# Reading a Binder Interface on a GIY-YIG Nuclease Family Protein, One Substitution at a Time

The target is a bacterial GIY-YIG nuclease family protein, and the binder covers a largely greasy surface on it. Phe50, Leu86, Trp161, Ile163 and Pro165 form the middle. Tyr54, Pro55 and Leu128 lie to one side. Phe171, Phe175, Arg177 and Lys181 lie to the other, on a helix that adds positive charge.

Target sequence: MVNVALDWKRIDWMPNETWKKNILPKLEAVGLKPADLKRSVYVIRLNGDFCIQYPWRQSPTIYIGEGNFGQRINSHRAWVKELEGLVGDFAFQVRIAIPRVKNSPDAYLDCEAALIARFGELFGTAPLWNKQYESRRNGYLYNQKQVDQAICKGSGAKYKWAIAPMRSSTFYANFRRTDRKAAQAGEFRR

The binder is a 65-residue minibinder with three helices. Helix 1 rests near Phe50, Leu86 and Phe175, helix 2 faces Arg177 and Lys181, and helix 3 runs across Leu86, Leu128 and Trp161.

Starting binder sequence: MSAINALSNLSDKQYKLLVKARKEFGGATLLSDPKSTEDIQKNIKKFISFIKYLKENYPEIFEPN

The two are predicted to dock like this:
């Protein structure tokens, strides 16, 4: 049974950035070549300041995908632009890994399915923009710490918002003040 | 300034307007009990719609304190 390492590379993505001018240099700076991305898996997250309320827990994760992120950037841009005005001056974070299994060039498809399944196990649904769970093609084991690092568990505020600052965010102290006023008024007790 | 940052730093006067706006919007909530990915998407869309309502009808909520 293979235990596959996932050595995540991170880039920041502003939704208006273009493939050749902005994204490709960022990928090259972290050691990823365009040819390597064909068989990659990636996680798109809100930046480090905000998270989404999922059924059981909060996470900044919004999408888990496979293949070349840059070739799919226009499709993803349409989804992420709805969030741009809510979260301020931001980059999205994209975490990219190439799962390597001897004689298994399609391991990345199994990996994507495993990540979505693990997300569902932790958070109660697939990520925000994933339409469905994917079937496992193989059954490889992936390093669980590295999986959990990429799909990232967020910290919840006492009162759950659809999108909320994480505890690590400089906005969190202000958010707690607003929550306390709402709790005192009984606003969030449904 | 992002909408969430503004909502995280309200004066007492601005907070009262937020409460009023939420009642007018039909009880649109910043909270829900989602069961599916579709529910998560609905929660996000409702939150976005509420922010648009605030910007159109209560722009003073987004003024610095």
């Amino acid at each position: 049974m293979v235990n596959v390492a996932l050595d995540w590379k991170r880039i920041d993505w502003m939704p208006n950035e273009t493939w050749k001018k902005n994204i490709l240099p960022k990928l090259e700076a972290v050691g990823l070549k365009p040819a390597d991305l064909k068989r990659s898996v990636y996680v798109i997250r809100l930046n480090g300041d905000f998270c989404i309320q999922y059924p059981w827990r909060q996470s900044p994760t919004i999408y888990i995908g496979e293949g070349n992120f840059g070739q799919r950037i226009n499709s993803h841009r349409a989804w992420v632009k709805e969030l741009e005005g809510l979260v301020g001056d931001f980059a999205f974070q994209v975490r990219i890994a190439i799962p390597r299994v001897k004689n298994s060039p399609d391991a990345y498809l199994d990996c994507e399915a495993a990540l979505i399944a693990r997300f569902g196990e932790l958070f109660g649904t697939a990520p925000l923009w994933n339409k469905q769970y994917e079937s496992r093609r193989n059954g490889y084991l992936y390093n669980q710490k590295q999986v959990d690092q990429a799909i990232c568990k967020g910290s919840g505020a006492k009162y759950k918002w659809a999108i909320a600052p994480m505890r690590s965010s400089t906005f969190y102290a202000n958010f707690r003040r607003t929550d306390r006023k709402a709790a005192q008024a009984g606003e969030f007790r449904r | 300034m992002s909408a969430i940052n503004a909502l995280s730093n309200l004066s007492d006067k601005q907070y009262k307007l937020l409460v009023k706006a939420r009642k007018e919007f039909g009880g649109a909530t910043l909270l829900s009990d989602p069961k599916s990915t579709e529910d998560i998407q609905k929660n996000i869309k409702k939150f976005i719609s509420f922010i648009k309502y605030l910007k159109e009808n209560y722009p003073e909520i987004f003024e610095p304190n």

Structures and binding changes alike are computed, the latter by a model that scores predicted interfaces; nothing here is measured. Each mutant is compared with the parent sequence, meaning the best design so far.

## F47Q

Is the F47Q mutant worth synthesizing if the goal is tighter binding?

Prediction: Yes, likely worth it; this substitution enters the parent sequence.

Binder Phe47, on helix 3, lies against target Leu86 and Trp161. Gln47 keeps both contacts, and its side chain adds hydrogen bonds to the backbone of Ala162 and Ile163. The likely reason for the gain is that a polar side chain can satisfy exposed backbone groups that phenylalanine cannot.

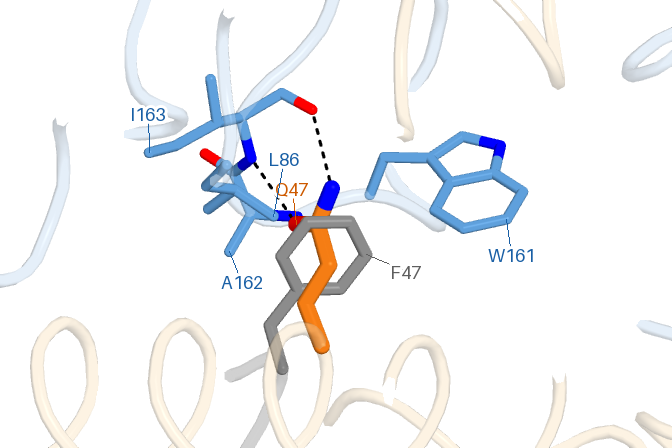
Close-up of F47Q, old side chain gray and new one orange, with target residues Leu86, Trp161, Ala162 and Ile163 in blue. In every panel, a dashed line is a polar contact in that particular model; the text follows the consensus of the predictions, so the two can differ.

## G27P

If we introduce G27P, should we expect the binder to improve?

Prediction: No, expect no meaningful change; the parent sequence stays as it was.

Binder Gly27 sits in a loop, with only a marginal contact to target Glu187, and Pro27 has no steady contact at all. The model also loses the hydrogen bond from the Gln41 side chain to the backbone of Leu128. Position 27 probably matters little because it contributes so little to begin with.

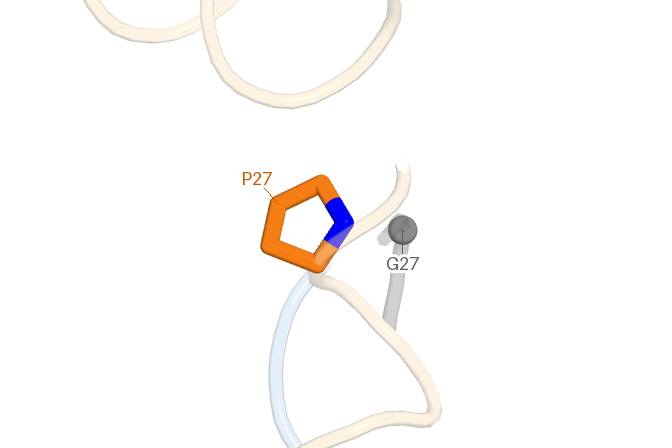
Close-up of G27P, where no target residue is close enough to be drawn.

## N9D, R22E, I48L and F50Q

How would binding shift if the binder took on N9D, R22E, I48L and F50Q together?

Prediction: It would likely weaken, so none of the four is kept.

Asp9 gains a salt bridge with target Arg177, and Leu48 still covers Leu86 while adding Gly85. The other two substitutions give up contacts: Glu22 leaves Phe188, which Arg22 had touched, and Gln50 leaves Trp161, which Phe50 had covered. Those lost aromatic contacts may outweigh the new salt bridge, but the set cannot show which substitution is responsible.

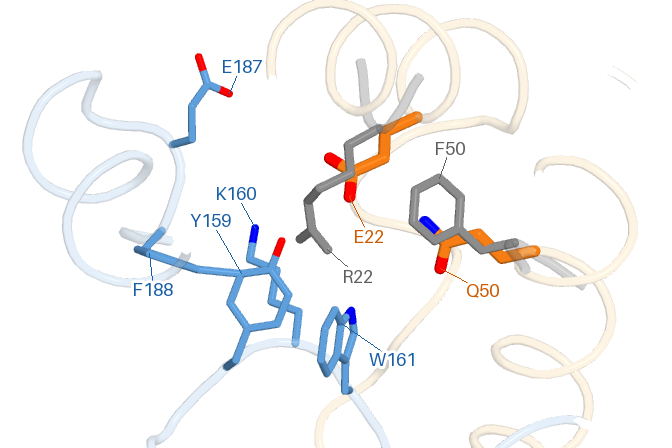
Close-up of R22E and F50Q, with target residues Tyr159, Lys160, Trp161, Glu187 and Phe188.

## S2K, A28D, L31I and Q41M

What's the verdict on S2K, A28D, L31I and Q41M combined?

Prediction: Neutral. Binding is expected to be unchanged, and the parent sequence carries on.

Ser2 touches target Val87, whereas Lys2 only grazes Asp89. Ala28 leans on Glu187, whereas Asp28 makes slight contact with Phe188 and Arg189. Leu31 covers Lys160, Trp161 and Ala162, but Ile31 holds none of them steadily. Met41 keeps Leu128 and gains Glu82, yet loses the side-chain hydrogen bond Gln41 makes to the Leu128 backbone. The contacts alone don't explain why these losses cost nothing overall.

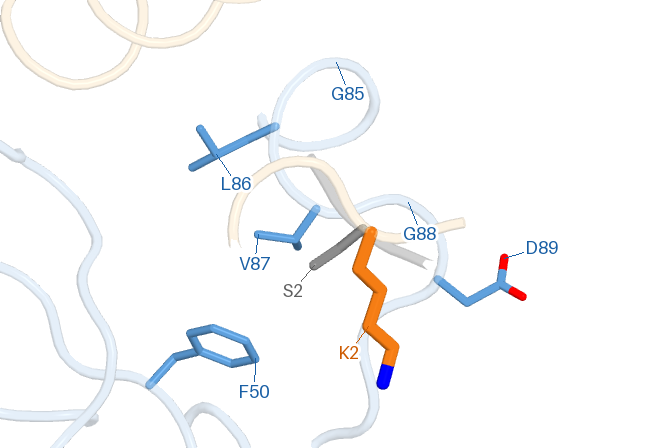
Close-up of S2K, with target residues Phe50, Gly85, Leu86, Val87, Gly88 and Asp89.

## L18M, A28E and I40E

Does the mutant carrying L18M, A28E and I40E bind the target more tightly than the parent sequence does?

Prediction: No, far less tightly; the parent sequence is retained.

In the parent, Leu18 makes slight contact with target Thr178, Ala28 touches Glu187, and Ile40 on helix 3 packs against Tyr54 and Leu128. For the mutant, the model finds no placement it can trust, so there are no new contacts to read. A charged Glu40 in a greasy spot is a plausible culprit, though the three substitutions were not separated.

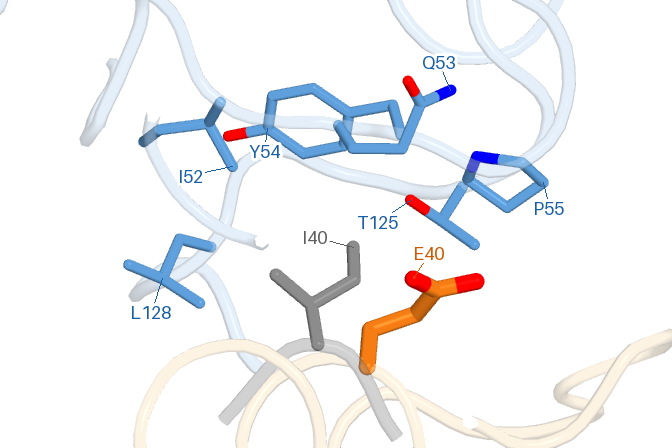
Close-up of I40E, the variant laid onto the earlier design's pose, with target residues Ile52, Gln53, Tyr54, Pro55, Thr125 and Leu128.

## R22L, L31A, I40V and I51V

Describe the binding consequence of R22L, L31A, I40V and I51V together.

Prediction: Improvement. All four join the parent sequence.

Leu22 keeps Arg22's contact with target Phe188, and Val40 keeps Ile40's with Tyr54 and Leu128. Ala31 gives up Ala162 but retains Lys160 and Trp161, and its backbone now hydrogen-bonds with that of Lys160. Val51 settles on Leu86, which Ile51 only grazed. Elsewhere, the Thr37 backbone gains a hydrogen bond to Thr125. The set seems to preserve the greasy contacts while adding a few, but no single substitution can claim the gain.

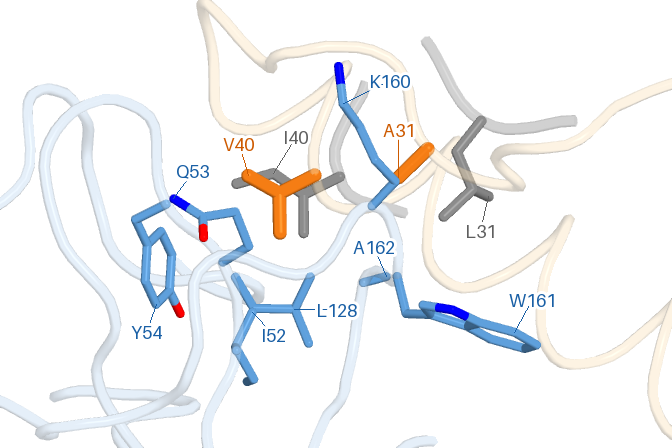
Close-up of I40V and L31A, with target residues Ile52, Gln53, Tyr54, Leu128, Lys160, Trp161 and Ala162.

## S32E

Is the S32E mutant worth synthesizing if the goal is tighter binding?

Prediction: Probably not; binding looks unchanged, and the parent sequence keeps Ser32.

Neither Ser32 nor Glu32, in the loop before helix 3, holds a steady contact with the target. Small shifts appear elsewhere: binder Leu22 reaches Glu187, while Asn5 leaves Phe50. A side chain that doesn't touch the target probably has little to offer, even when charged.

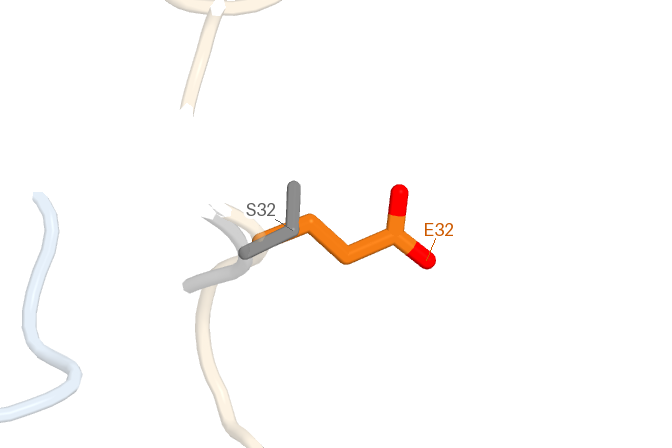
Close-up of S32E, where no target residue is close enough to be drawn.

## V19L, L30K and P34S

If we introduce V19L, L30K and P34S, should we expect the binder to improve?

Prediction: No, expect a decline; the parent sequence remains in place.

Leu30 covers target Trp161 and shares a backbone hydrogen bond with Lys160; Lys30 retains only a faint contact with Lys160. Pro34 spans Gln53, Tyr54 and Pro55, but Ser34 just grazes Pro55. Val19's slight contacts with Ala185 and Glu187 disappear with Leu19. Placing one lysine beside another is probably unhelpful, since like charges repel, though the blame may be shared.

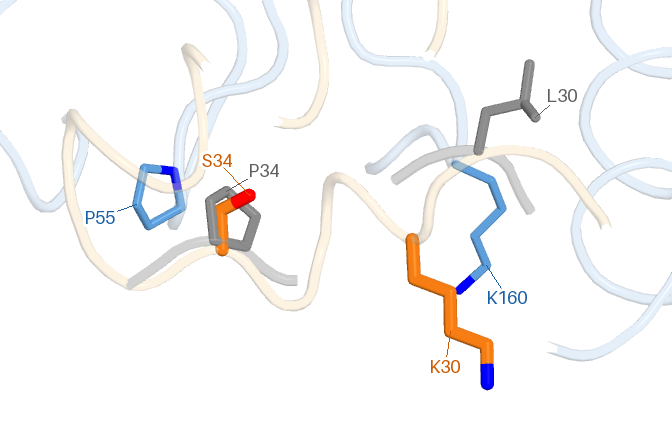
Close-up of L30K and P34S, the old binder laid onto the new pose, with target residues Pro55 and Lys160.

## S2L, G27F and Q47W

How would binding shift if the binder took on S2L, G27F and Q47W?

Prediction: It would likely weaken, and the parent sequence is unchanged.

Leu2 trades target Val87 for Gly85 and Gly88, and Phe27 gains Ala182, Glu187 and Phe188. Trp47 still covers Leu86 and Trp161 but loses Ile163, along with both hydrogen bonds Gln47 makes to the backbone of Ala162 and Ile163. Binder Leu30 and Ala31 also leave Trp161. Losing the polar contacts at position 47 may explain part of the decline, but the set doesn't isolate it.

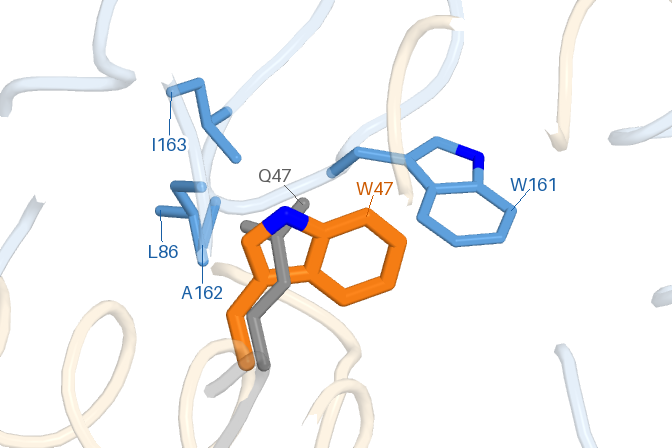
Close-up of Q47W, with target residues Leu86, Trp161, Ala162 and Ile163.

## L22M, G27A, S36K and V40T

What's the verdict on L22M, G27A, S36K and V40T?

Prediction: Unfavourable, with weaker binding expected; the parent sequence holds.

Met22 swaps target Phe188 for Trp161, Ala182 and Ala185. Ala27 only grazes Gly186, and Lys36 touches Pro55 and Thr125 as faintly as Ser36 did. Val40 packs firmly on Tyr54 and Leu128, whereas Thr40 makes only weak contacts there. The more polar threonine may suit this greasy patch less well, but four substitutions changed at once.

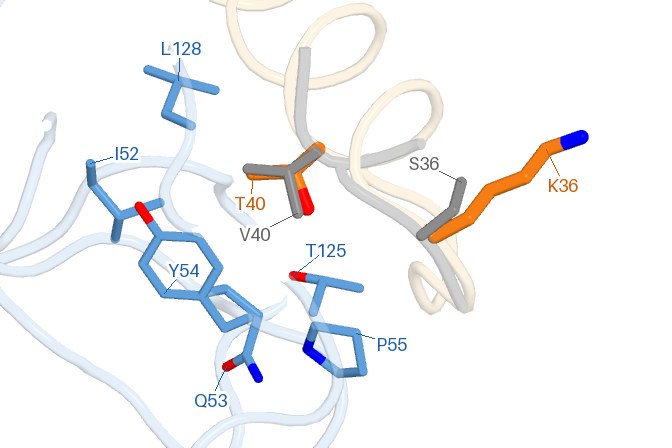
Close-up of V40T and S36K, with target residues Ile52, Gln53, Tyr54, Pro55, Thr125 and Leu128.

## S8D, V19L and I44A

Does the mutant with S8D, V19L and I44A bind the target more tightly than the parent sequence does?

Prediction: No, far less tightly, so the parent sequence goes forward unaltered.

Asp8 gains a side-chain hydrogen bond to target Asn174 but leaves Phe175. Leu19 picks up Ala182. Ala44 only skims Leu128, Ala162 and Ile163, all of which Ile44 covers well. The salt bridge between binder Asp12 and Arg177 is also gone. The smaller Ala44 probably leaves greasy surface poorly covered, although its share of the loss is not isolated.

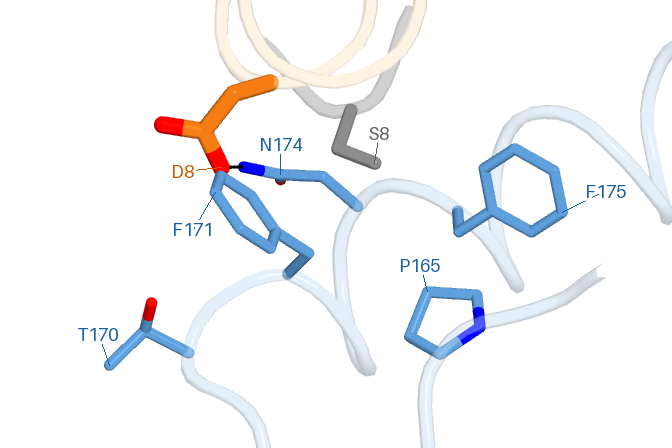
Close-up of S8D, with target residues Pro165, Thr170, Phe171, Asn174 and Phe175.

## P34Y

Describe the binding consequence of the P34Y mutant.

Prediction: Decline. Pro34 stays in the parent sequence.

Pro34, in the loop before helix 3, touches target Gln53, Tyr54 and Pro55. Tyr34 keeps Gln53, gives up the other two, and turns to Lys160 and Ala162, with side-chain hydrogen bonds to the backbone of both. Binder Asn43 also gains contact with Ala162, while Ala31 loses Trp161. On paper this looks like a fair trade, and the contacts don't clearly explain the decline.

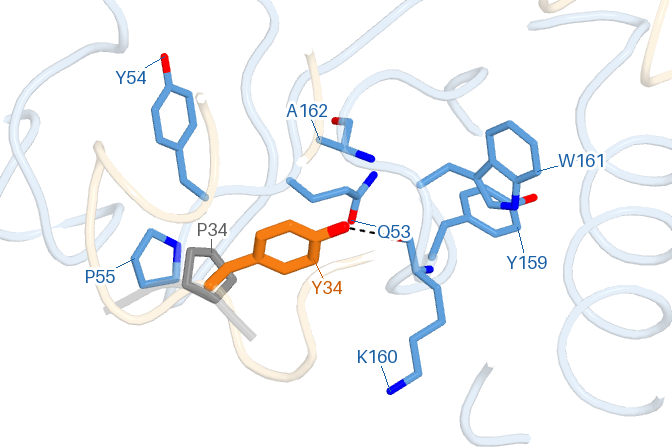
Close-up of P34Y, with target residues Gln53, Tyr54, Pro55, Tyr159, Lys160, Trp161 and Ala162.

## N5S

Is the N5S mutant worth synthesizing if the goal is tighter binding?

Prediction: Probably not; binding looks unchanged, and Asn5 remains in the parent sequence.

Asn5, on helix 1, touches target Phe50 and Phe171. The shorter Ser5 retains Phe171 but not Phe50. The contact with Phe50 is probably worth little, as a small polar side chain offers an aromatic ring only modest packing.

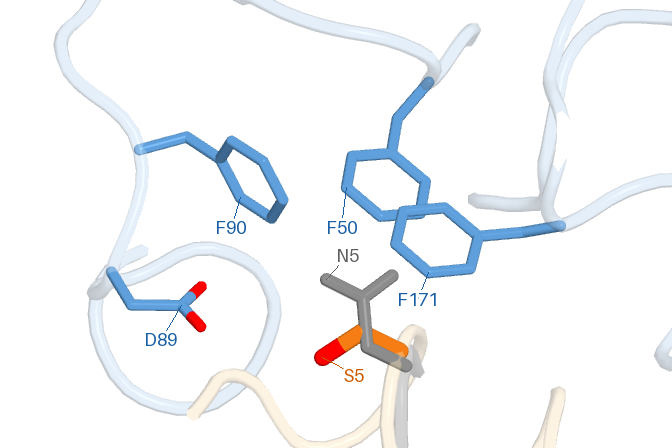
Close-up of N5S, with target residues Phe50, Asp89, Phe90 and Phe171.

## N5E, Y15F and P34A

If we introduce N5E, Y15F and P34A, should we expect the binder to improve?

Prediction: No, expect no meaningful change; the parent sequence is left alone.

Glu5 keeps target Phe171 and loses Phe50. Phe15 gives up Tyr15's hydrogen bond to Thr178 and its contact with Arg177, but keeps Thr178 and Lys181 and adds Ala182. Ala34 merely brushes Pro55. The salt bridge from binder Asp12 to Arg177 also disappears. Phe15's greasy contacts may offset some losses, but the set leaves that open.

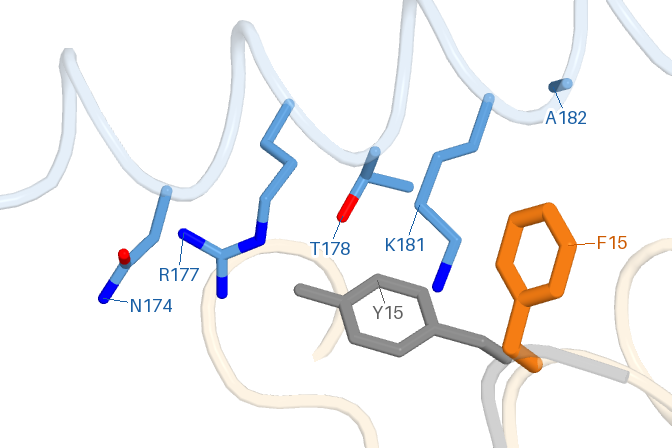
Close-up of Y15F, with target residues Asn174, Arg177, Thr178, Lys181 and Ala182.

## I4A

How would binding shift if the binder took on I4A?

Prediction: It would likely weaken, and the parent sequence keeps Ile4.

Ile4, on helix 1, reaches target Phe50, Leu86, Ile163, Pro165 and Phe175. Ala4 retains Phe50, adds Val87 and loses packing on the other four, though its backbone hydrogen bond with Leu86 survives. As the only substitution here, it points to side-chain size: alanine is probably too small to fill this greasy site.

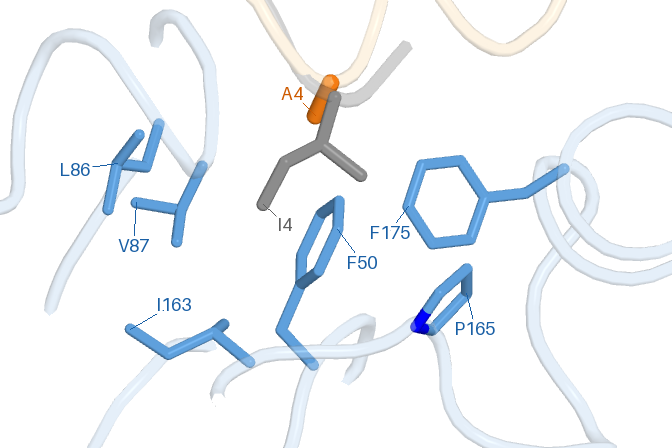
Close-up of I4A, with target residues Phe50, Leu86, Val87, Ile163, Pro165 and Phe175.

## A3P, S8A and I48Y

What's the verdict on A3P, S8A and I48Y?

Prediction: Favourable: binding is expected to improve, and all three enter the parent sequence.

Pro3 packs on target Leu86, which Ala3 only grazed. Ala8 keeps Phe171 and Phe175 and now packs on Asn174, in place of Ser8's backbone hydrogen bond to that residue. Tyr48 holds Leu86 and extends to Glu82 and Gly85. The broader contact of the larger Tyr48 may help, but the three arrive together and share the credit.

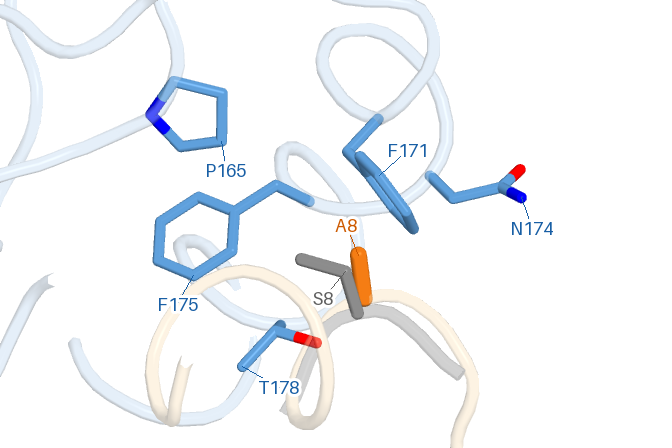
Close-up of S8A, with target residues Pro165, Phe171, Asn174, Phe175 and Thr178.

## S2D, I4T, A8V and V40Q

Does the mutant with S2D, I4T, A8V and V40Q bind the target more tightly than the parent sequence does?

Prediction: No, far less tightly; the parent sequence stands.

In the parent, Ser2 touches target Val87, Ile4 fills the greasy site around Leu86 and Phe175, Ala8 lies on Phe171, Asn174 and Phe175, and Val40 packs on Tyr54. The model cannot place the mutant reliably, so its contacts can't be compared. Polar side chains at positions 4 and 40 are reasonable suspects, but nothing separates the four.

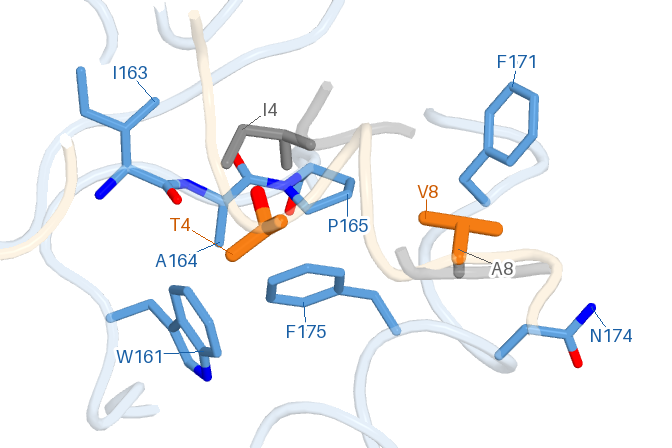
Close-up of I4T and A8V, the variant laid onto the earlier design's pose, with target residues Trp161, Ile163, Ala164, Pro165, Phe171, Asn174 and Phe175.

## The Best Design

The best design is the parent sequence that came out of A3P, S8A and I48Y, which also carries F47Q, R22L, L31A, I40V and I51V. It is predicted to bind far better than the starting binder.

Final binder sequence: MSPINALANLSDKQYKLLVKALKEFGGATLASDPKSTEDVQKNIKKQYSFVKYLKENYPEIFEPN

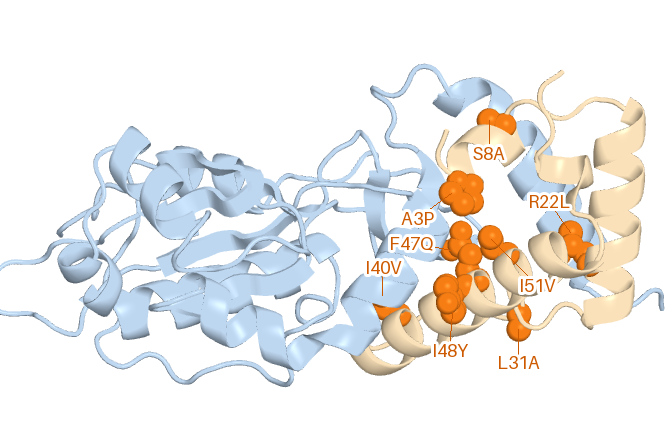
The whole final complex, target pale blue and binder pale orange, with the side chains that differ from the start shown as orange spheres.

## What This Target Wants from a Binder

The predictions favor a greasy core with a few well-placed polar contacts. Position 4 carries the clearest greasy demand: isoleucine spans Phe50, Leu86, Pro165 and Phe175, and alanine alone weakens the predicted binding. Position 47 favors glutamine, whose side chain reaches the backbone of Ala162 and Ile163; it beats phenylalanine in a direct comparison.

Other lessons are less certain because substitutions came together. Position 40, facing Tyr54, seems to want a greasy side chain such as valine: glutamate, threonine and glutamine all appear in losing sets. Isoleucine at 44 and leucine at 30 look worth keeping, and tyrosine at 48 belongs to a winning set. At position 34, proline is preferred to tyrosine, while alanine is tolerated in one neutral set.

Some positions are forgiving. Asn5 can become serine, Gly27 proline and Ser32 glutamate with no predicted change. The target's Lys158, Lys160 and Arg177 suit acidic partners, and the final model pairs them with binder Asp33 and Asp12. The Asp12 pairing is also lost in a neutral set, so it may not be essential.

What to avoid, then, is charge or extra polarity against the greasy patches, side chains too small to fill them, and probably a lysine beside Lys160. A new hydrogen bond is no guarantee either: P34Y gains two and is still predicted to bind less well.